Side-chain replacements in a minibinder against a Myxococcota Rieske (2Fe-2S) protein

Target, the Rieske protein or one domain of it: MDDRRTMSGDDKTLAPPTVTIAGGALLEERASRKFSIDDERDPREGFILRYAGELRAFENRCPHWQVDLDLGMGEPYLDDLQKIFCRNHAAIFDPLTGVCESGPCLGRSIRRYPIRIEGEDLIVTLEAMNEGDDLV

Starting binder, 84 residues: PTPSEQLSSFREAFSKTEEGREAFDNMLVGYYAIKDLVKKSGKKFTREELEKALREIYEEAAKVNPEAAKKMMEFLVDRLLELQ

Here is the predicted structure of the unmutated complex.
Amino acid sequence: MDDRRTMSGDDKTLAPPTVTIAGGALLEERASRKFSIDDERDPREGFILRYAGELRAFENRCPHWQVDLDLGMGEPYLDDLQKIFCRNHAAIFDPLTGVCESGPCLGRSIRRYPIRIEGEDLIVTLEAMNEGDDLV
Amino acid sequence: PTPSEQLSSFREAFSKTEEGREAFDNMLVGYYAIKDLVKKSGKKFTREELEKALREIYEEAAKVNPEAAKKMMEFLVDRLLELQ
Repeated sequence: MDDRRTMSGDDKTLAPPTVTIAGGALLEERASRKFSIDDERDPREGFILRYAGELRAFENRCPHWQVDLDLGMGEPYLDDLQKIFCRNHAAIFDPLTGVCESGPCLGRSIRRYPIRIEGEDLIVTLEAMNEGDDLV
Repeated sequence: PTPSEQLSSFREAFSKTEEGREAFDNMLVGYYAIKDLVKKSGKKFTREELEKALREIYEEAAKVNPEAAKKMMEFLVDRLLELQ
């Protein structure tokens, strides 16, 4: 019987933090909901949305100027043209990929976070998915 | 087609040149500026008033692709009328 311990010797490398969105798995089609990211160095917001049956979580930050997509005015992030909209530049983004489709951030992406469903809740992992794309 | 699909079609029609991409972007900027005005004013705007508000950016886009600019303008004005 192996009695190996699989824990690392340095707990400073713990898994990325998460945010639990109560009832987030029940989000209706084309609805969105904002959530807070409590980071001492970089307090910011995220939002979840459902589009074409699929749930997504994104950072509420435009890739061009690093300002809030909604300028603090709130919901909805999916606009009447069925795009994610940045109020600062009138830029639009694909609701499933977060890729910018207009304006000076063309080809850049809103930061997307991994998600999983637990019962009625949505668990958002605050792991920088889009940073890997930038390193390629 | 959905609004997203129609908008993507317009983007494609303007996508071949930098002038075209800029024209598409300016029509979007104009749309969202007028959308804010419509929501804040509480006034019902006529089609003619909305077309007038977007006229300059439409005319610039029409220099690049007159048929796509006309269709996009009609699409955006229809969306603005529906918001009222």

The site combines strands and loops. The binder's first two helices cover a hydrophobic patch formed by target Leu81, Phe85, Ala90 and Ile92, and its fourth helix also reaches Leu81. Around this patch, target Asp80, Lys83, Arg87 and the loop from Glu101 to Gly103 offer charges and hydrogen bonds. All structures and binding effects here are computed, and would need experiments to confirm them. Each round makes replacements in the running best binder, initially the starting design, and is compared with it.

1. Phe24His/Arg79Tyr is predicted to bind far more weakly and is dropped. Binder Phe24 in helix 2 originally rests on target Ile92 and Ser102, and binder Arg79 in helix 4 on target Leu81. The variant cannot be placed reliably. Polar histidine may suit Ile92 poorly, but either replacement could be responsible.

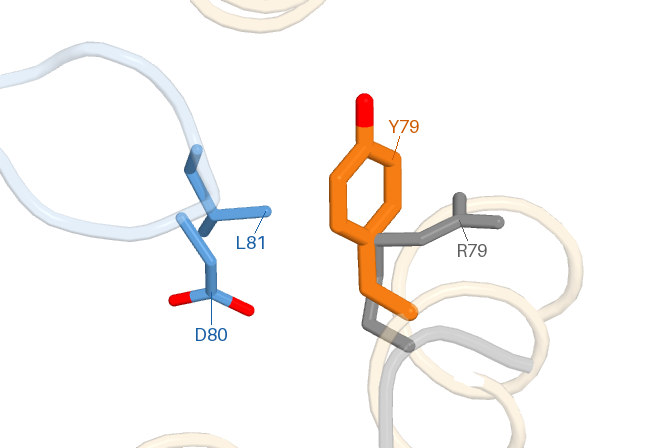
Arg79Tyr beside target Asp80 and Leu81, with the old side chain gray, the new one orange and target residues blue. In every panel, a dashed line is a polar contact in that particular model; the text follows the consensus of the predictions, so the two can differ.

2. Pro3Ile/Arg21Gln is expected to be a stronger binder and becomes the running best. In helix 1, Ile3 keeps proline's contact with target Leu81 and adds packing and a backbone hydrogen bond to Gln82. In helix 2, Arg21 only grazes target Leu106, whereas Gln21 lies against it and hydrogen-bonds to the Glu101 backbone. Either improved fit could explain the gain.

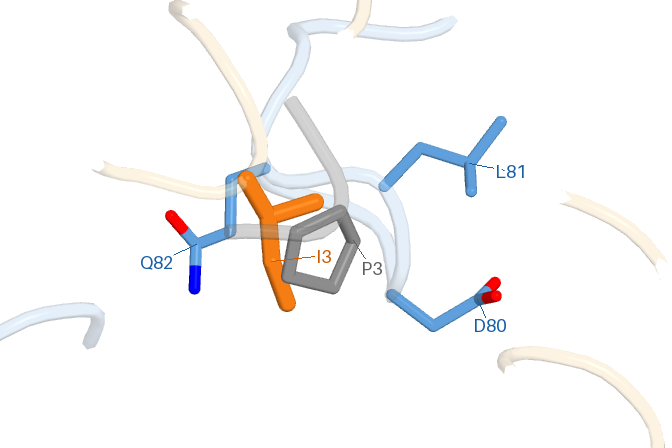
Pro3Ile beside target Asp80, Leu81 and Gln82.

3. For Arg11Glu/Leu83Tyr, the predicted effect is strongly negative. No dependable complex emerges. Binder Arg11 in helix 1 lies against target Glu101, so a glutamate there may be repelled. Binder Leu83 in helix 4 only brushes target Asp80, and the cost of enlarging it cannot be separated out.

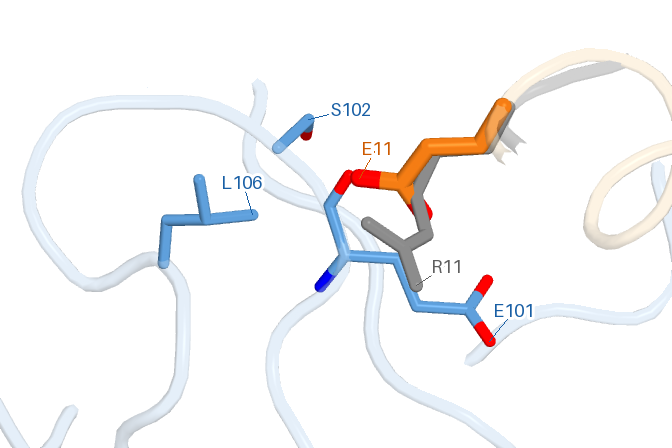
Arg11Glu overlaid on the earlier pose, with target Glu101, Ser102 and Leu106.

4. Tyr32Ser/Phe75Tyr is expected to be a much weaker binder. Binder Tyr32 in helix 2 hydrogen-bonds to target Asp79 and covers Phe85 and Ile92, while binder Phe75 in helix 4 skims target Leu81. The variant's placement is uncertain, but serine is probably too small to stand in for the ring.

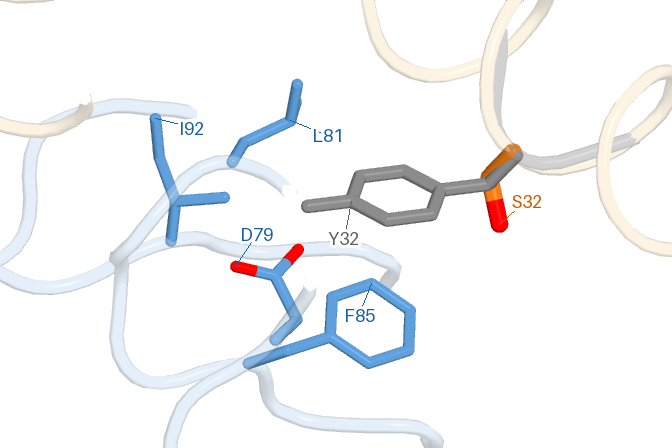
Tyr32Ser overlaid on the earlier pose, with target Asp79, Phe85 and Ile92.

5. With Thr2Ser/Val38Met, the design is predicted to bind more tightly, and both replacements are carried forward. Binder loop residue 2 hydrogen-bonds to target Tyr51 as either threonine or serine. Residue 38 in helix 2 has no persistent target contact before or after, so the contacts leave this gain unexplained.

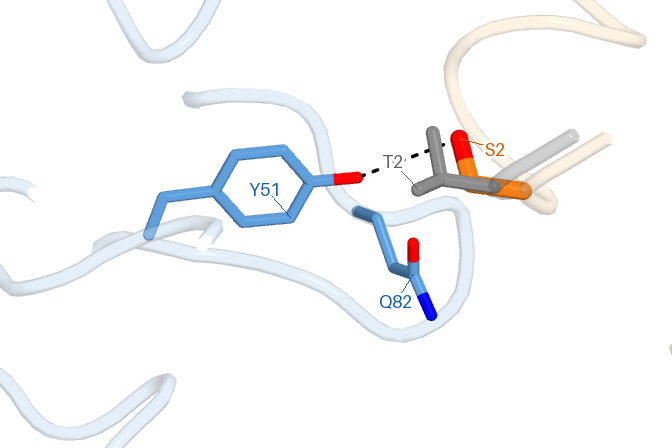
Thr2Ser beside target Tyr51 and Gln82.

6. Ser4Asp/Phe75Ile has a large negative predicted effect. Binder Ser4 in helix 1 hydrogen-bonds to target Lys83 and the Gln82 backbone, and binder Phe75 rests on target Leu81. The variant has no trustworthy pose. Aspartate lacks serine's hydroxyl donor and may disrupt that network, while isoleucine may fit Leu81 less well.

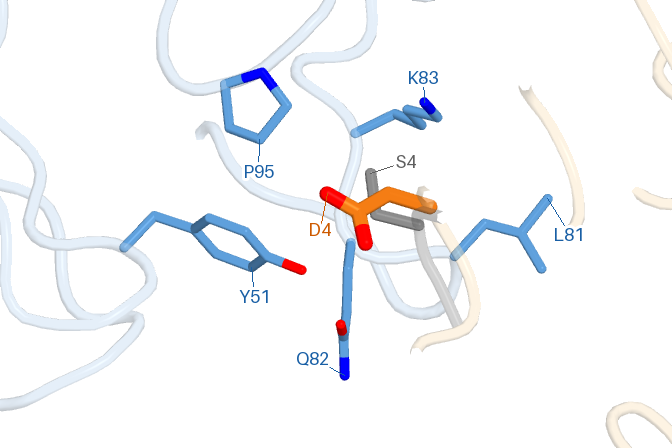
Ser4Asp overlaid on the earlier pose, with target Leu81, Gln82 and Lys83.

7. Ile3Tyr/Leu7Lys is predicted to bind much more weakly. In helix 1, Ile3 meets target Leu81 and Gln82, and Leu7 sits among target Leu81, Lys83 and Ile92. No reliable arrangement is found afterward. The new lysine plausibly puts charge on a hydrophobic surface beside another lysine, and tyrosine may add crowding.

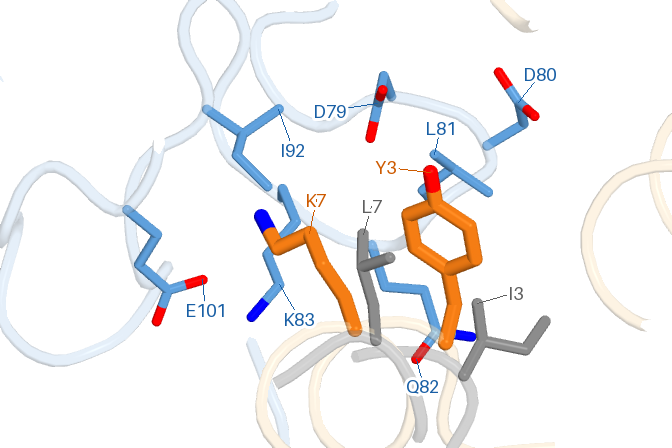
Ile3Tyr/Leu7Lys overlaid on the earlier pose, with target Leu81, Gln82, Lys83 and Ile92.

8. Arg11Tyr/Tyr31Met is expected to be a far weaker binder. It removes the arginine beside target Glu101 and the helix 2 tyrosine that hydrogen-bonds to target Asp80 and leans on Leu81. Methionine cannot donate that bond, though without a credible pose the cause remains open.

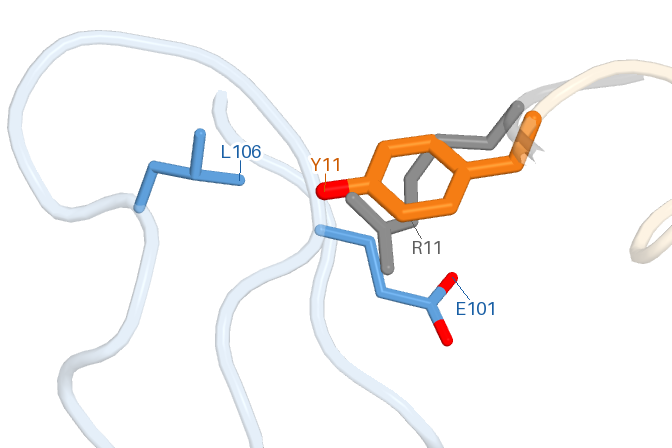
Arg11Tyr overlaid on the earlier pose, with target Glu101 and Leu106.

9. The predicted effect of Ile3Thr/Asp25Glu is negative. Binder Thr3 keeps target Leu81 but loses Gln82. In helix 2, Asp25 contacts target Ser102 and hydrogen-bonds to the Gly103 backbone, whereas Glu25 merely brushes target His89 and Ala90. Binder Gln21 and Leu28 also lose contacts, suggesting that the longer acid unsettles this helix.

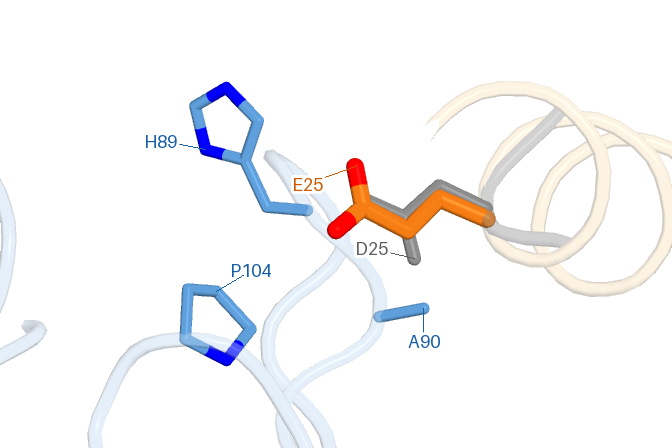
Asp25Glu with target His89, Ala90 and Pro104, the old binder overlaid on the new pose.

10. Ile3Val/Ser8Val is predicted to bind far more weakly. The binder docks differently: residue 3 leaves target Leu81 and Gln82 to graze Phe85, and residue 8 in helix 1 trades its hydrogen bond with target Lys83 for packing on Ala90. Losing that polar link may contribute to the shift.

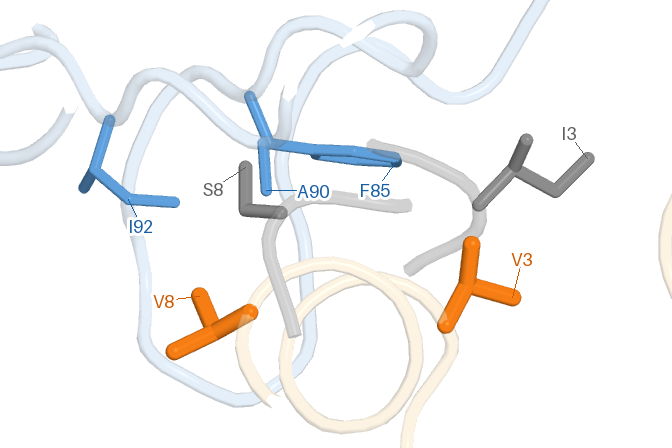
Ile3Val/Ser8Val with target Phe85, Ala90 and Ile92, the old binder overlaid on the new pose.

11. For Lys35Tyr/Arg79Asn, the predicted effect is sharply negative. Binder Lys35 in helix 2 forms a salt bridge with target Asp80, while binder Arg79 hydrogen-bonds to that residue's backbone and touches target Leu81. The variant has no dependable placement, perhaps because both positive groups leave this acidic loop together.

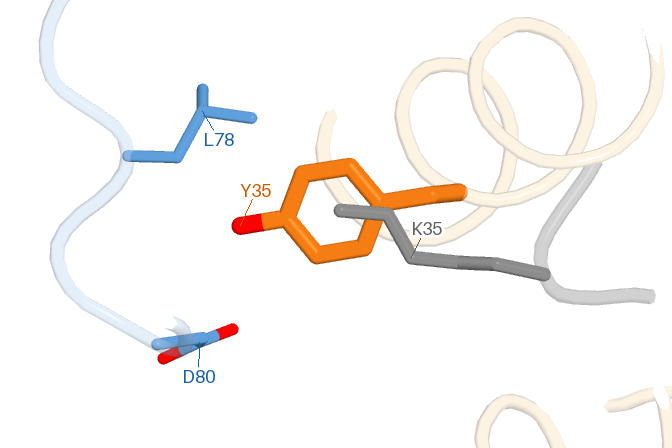
Lys35Tyr beside target Leu78 and Asp80.

12. Ser8Asp/Phe24Tyr is expected to be a stronger binder and succeeds the round 5 design as the running best. Binder Asp8 turns the hydrogen bond with target Lys83 into a salt bridge, and the ring at 24 shifts from target Ile92 to Ser102. The charge pair may outweigh Asp8's closeness to target Glu101 and contacts lost by binder Ser4 and Leu7, though neither replacement is tested alone.

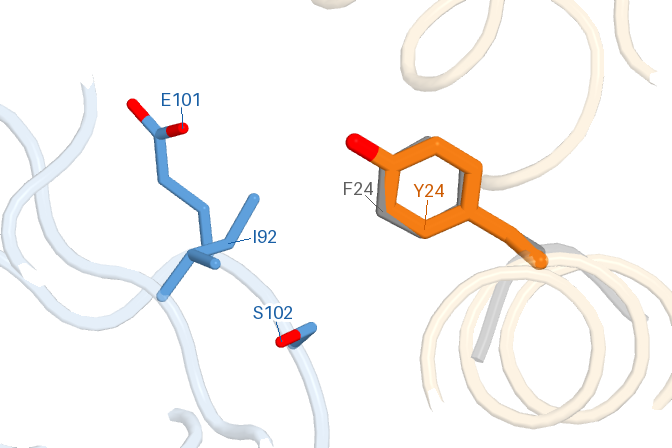
Phe24Tyr beside target Ile92, Glu101 and Ser102.

13. Leu28Phe/Val29Leu is predicted to bind much more weakly. In helix 2, Phe28 keeps leucine's contact with target Ile92 and adds Leu81 and Ser102. Binder Leu29 settles on target Ala90, which valine only grazes. However, binder Asp25 loses its packing on target Ser102, so the added bulk may disturb the neighboring fit.

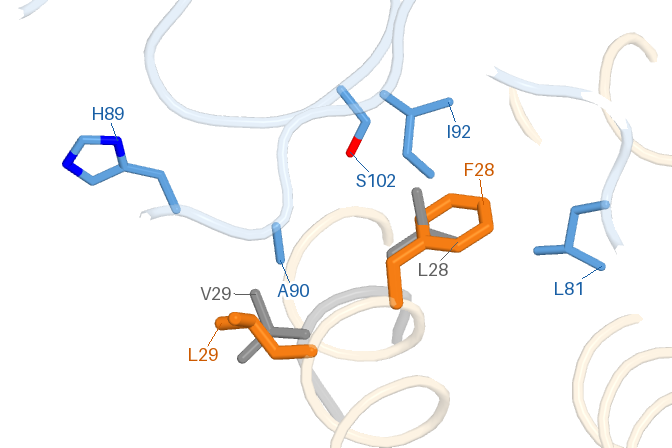
Leu28Phe/Val29Leu beside target Leu81, Ala90, Ile92 and Ser102.

14. Leu28Phe/Val29Thr has a negative predicted effect. Binder Phe28 makes the same wider contacts, Thr29 has no lasting partner, and Ser4 loses a hydrogen bond to target Lys83. Only position 29 differs from round 13, so alongside Phe28 threonine is tolerated better than leucine, possibly because it is smaller.

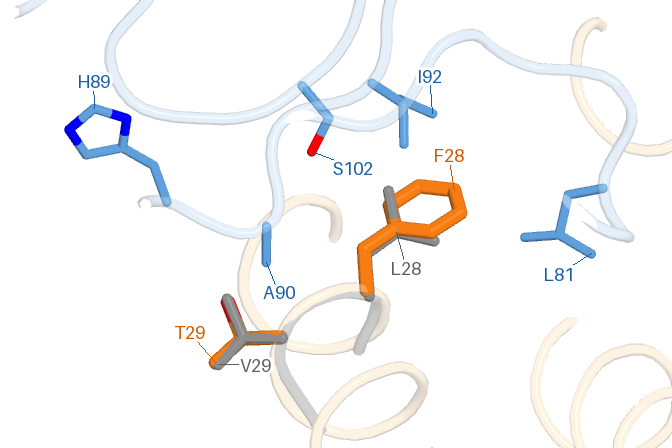
Leu28Phe/Val29Thr beside target Leu81, Ala90, Ile92 and Ser102.

15. Ile3Pro/Lys35Tyr is predicted to bind more tightly and becomes the running best. Binder Pro3 retains target Leu81 and Gln82, and neighboring Ser4 gains hydrogen bonds to their backbones. Binder Tyr35 trades the salt bridge with target Asp80 for packing on Leu78, while binder Tyr32 releases target Asp79 and Ile92. Since Tyr35 is acceptable here, the loss in round 11 may reflect Arg79Asn or that particular pairing.

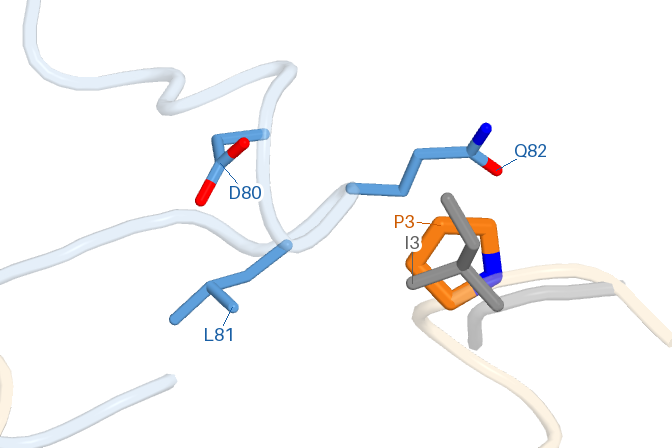
Ile3Pro beside target Asp80, Leu81 and Gln82.

16. With Tyr24Lys/Tyr31Ser, the design is expected to be a much weaker binder. Binder Tyr24 lies on target Ser102, and binder Tyr31 links target Asp80 and Leu81. The variant cannot be positioned with confidence, plausibly because flexible lysine and small serine cannot supply the rings' broad surfaces.

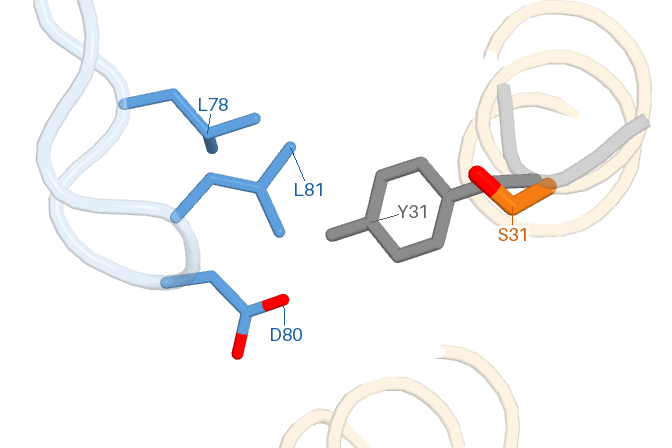
Tyr31Ser overlaid on the earlier pose, with target Leu78, Asp80 and Leu81.

17. The predicted effect of Tyr31Phe/Tyr32Val is strongly negative. Binder Phe31 still meets target Leu81 but has no hydroxyl for Asp80. Binder Val32 keeps target Phe85 and Arg87 but loses Ala90, and binder Ser4 and Gln21 also shed contacts. Both the missing hydrogen bond and the reduced coverage may matter.

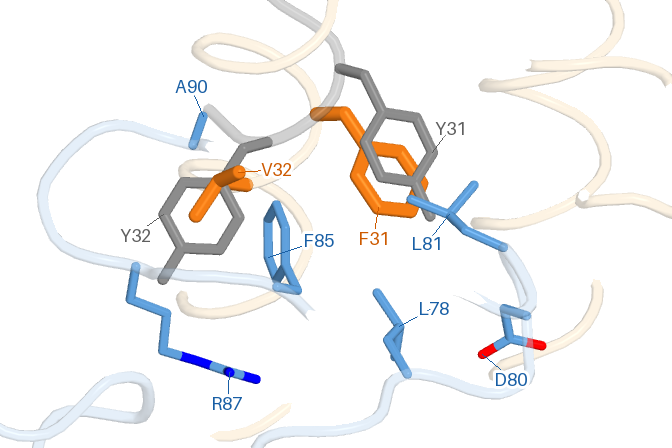
Tyr31Phe/Tyr32Val beside target Asp80, Leu81, Phe85, Arg87 and Ala90.

18. Ser4Tyr/Leu28His is predicted to bind far more weakly. Binder Ser4 hydrogen-bonds closely along target Leu81 to Lys83, and binder Leu28 rests on target Ile92. No convincing complex results. Tyrosine probably lacks room against the backbone, and histidine may be too polar for Ile92.

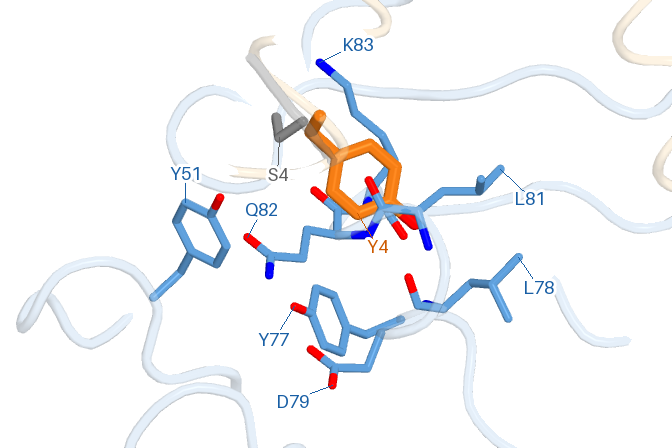
Ser4Tyr overlaid on the earlier pose, with target Leu81, Gln82 and Lys83.

The best design overall comes from round 15 and is expected to be a much stronger binder than the start. It carries Thr2Ser/Ser8Asp/Arg21Gln/Phe24Tyr/Lys35Tyr/Val38Met, with position 3 back at proline, and its interface is modelled with confidence.

Final binder: PSPSEQLDSFREAFSKTEEGQEAYDNMLVGYYAIYDLMKKSGKKFTREELEKALREIYEEAAKVNPEAAKKMMEFLVDRLLELQ

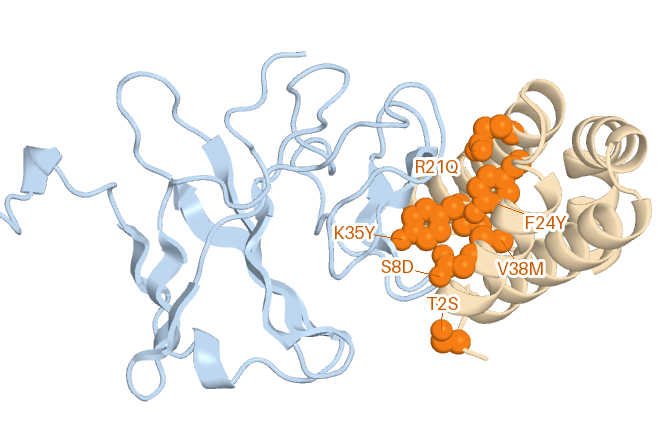
The final complex, with the target pale blue, the binder pale orange and side chains that differ from the start as orange spheres.

The predictions favor a binder that covers the hydrophobic patch and matches the polar groups around it, although paired replacements make each position's role an inference. On helix 1, they favor proline or isoleucine at 3 against target Leu81 and Gln82, a small hydrogen-bonding serine at 4, and hydrophobic leucine at 7. Aspartate at 8 and arginine at 11 complement target Lys83 and Glu101.

On helix 2, they favor glutamine at 21 near target Leu106, phenylalanine or tyrosine at 24, a short acid at 25 for the target Gly103 backbone, and modest aliphatic side chains at 28 and 29 over target Ile92 and Ala90. Tyrosine suits 31, for target Asp80 and Leu81, and 32, over target Phe85. It also fits at 35 against target Leu78 when binder Arg79 remains, with Phe75, on helix 4.

The predictions argue against extra bulk at binder positions 4, 25, 28 and 29, positive charge at 7, negative charge at 11, and removing the rings at 24, 31 or 32. They also caution against stripping away both positive partners of target Asp80 at once.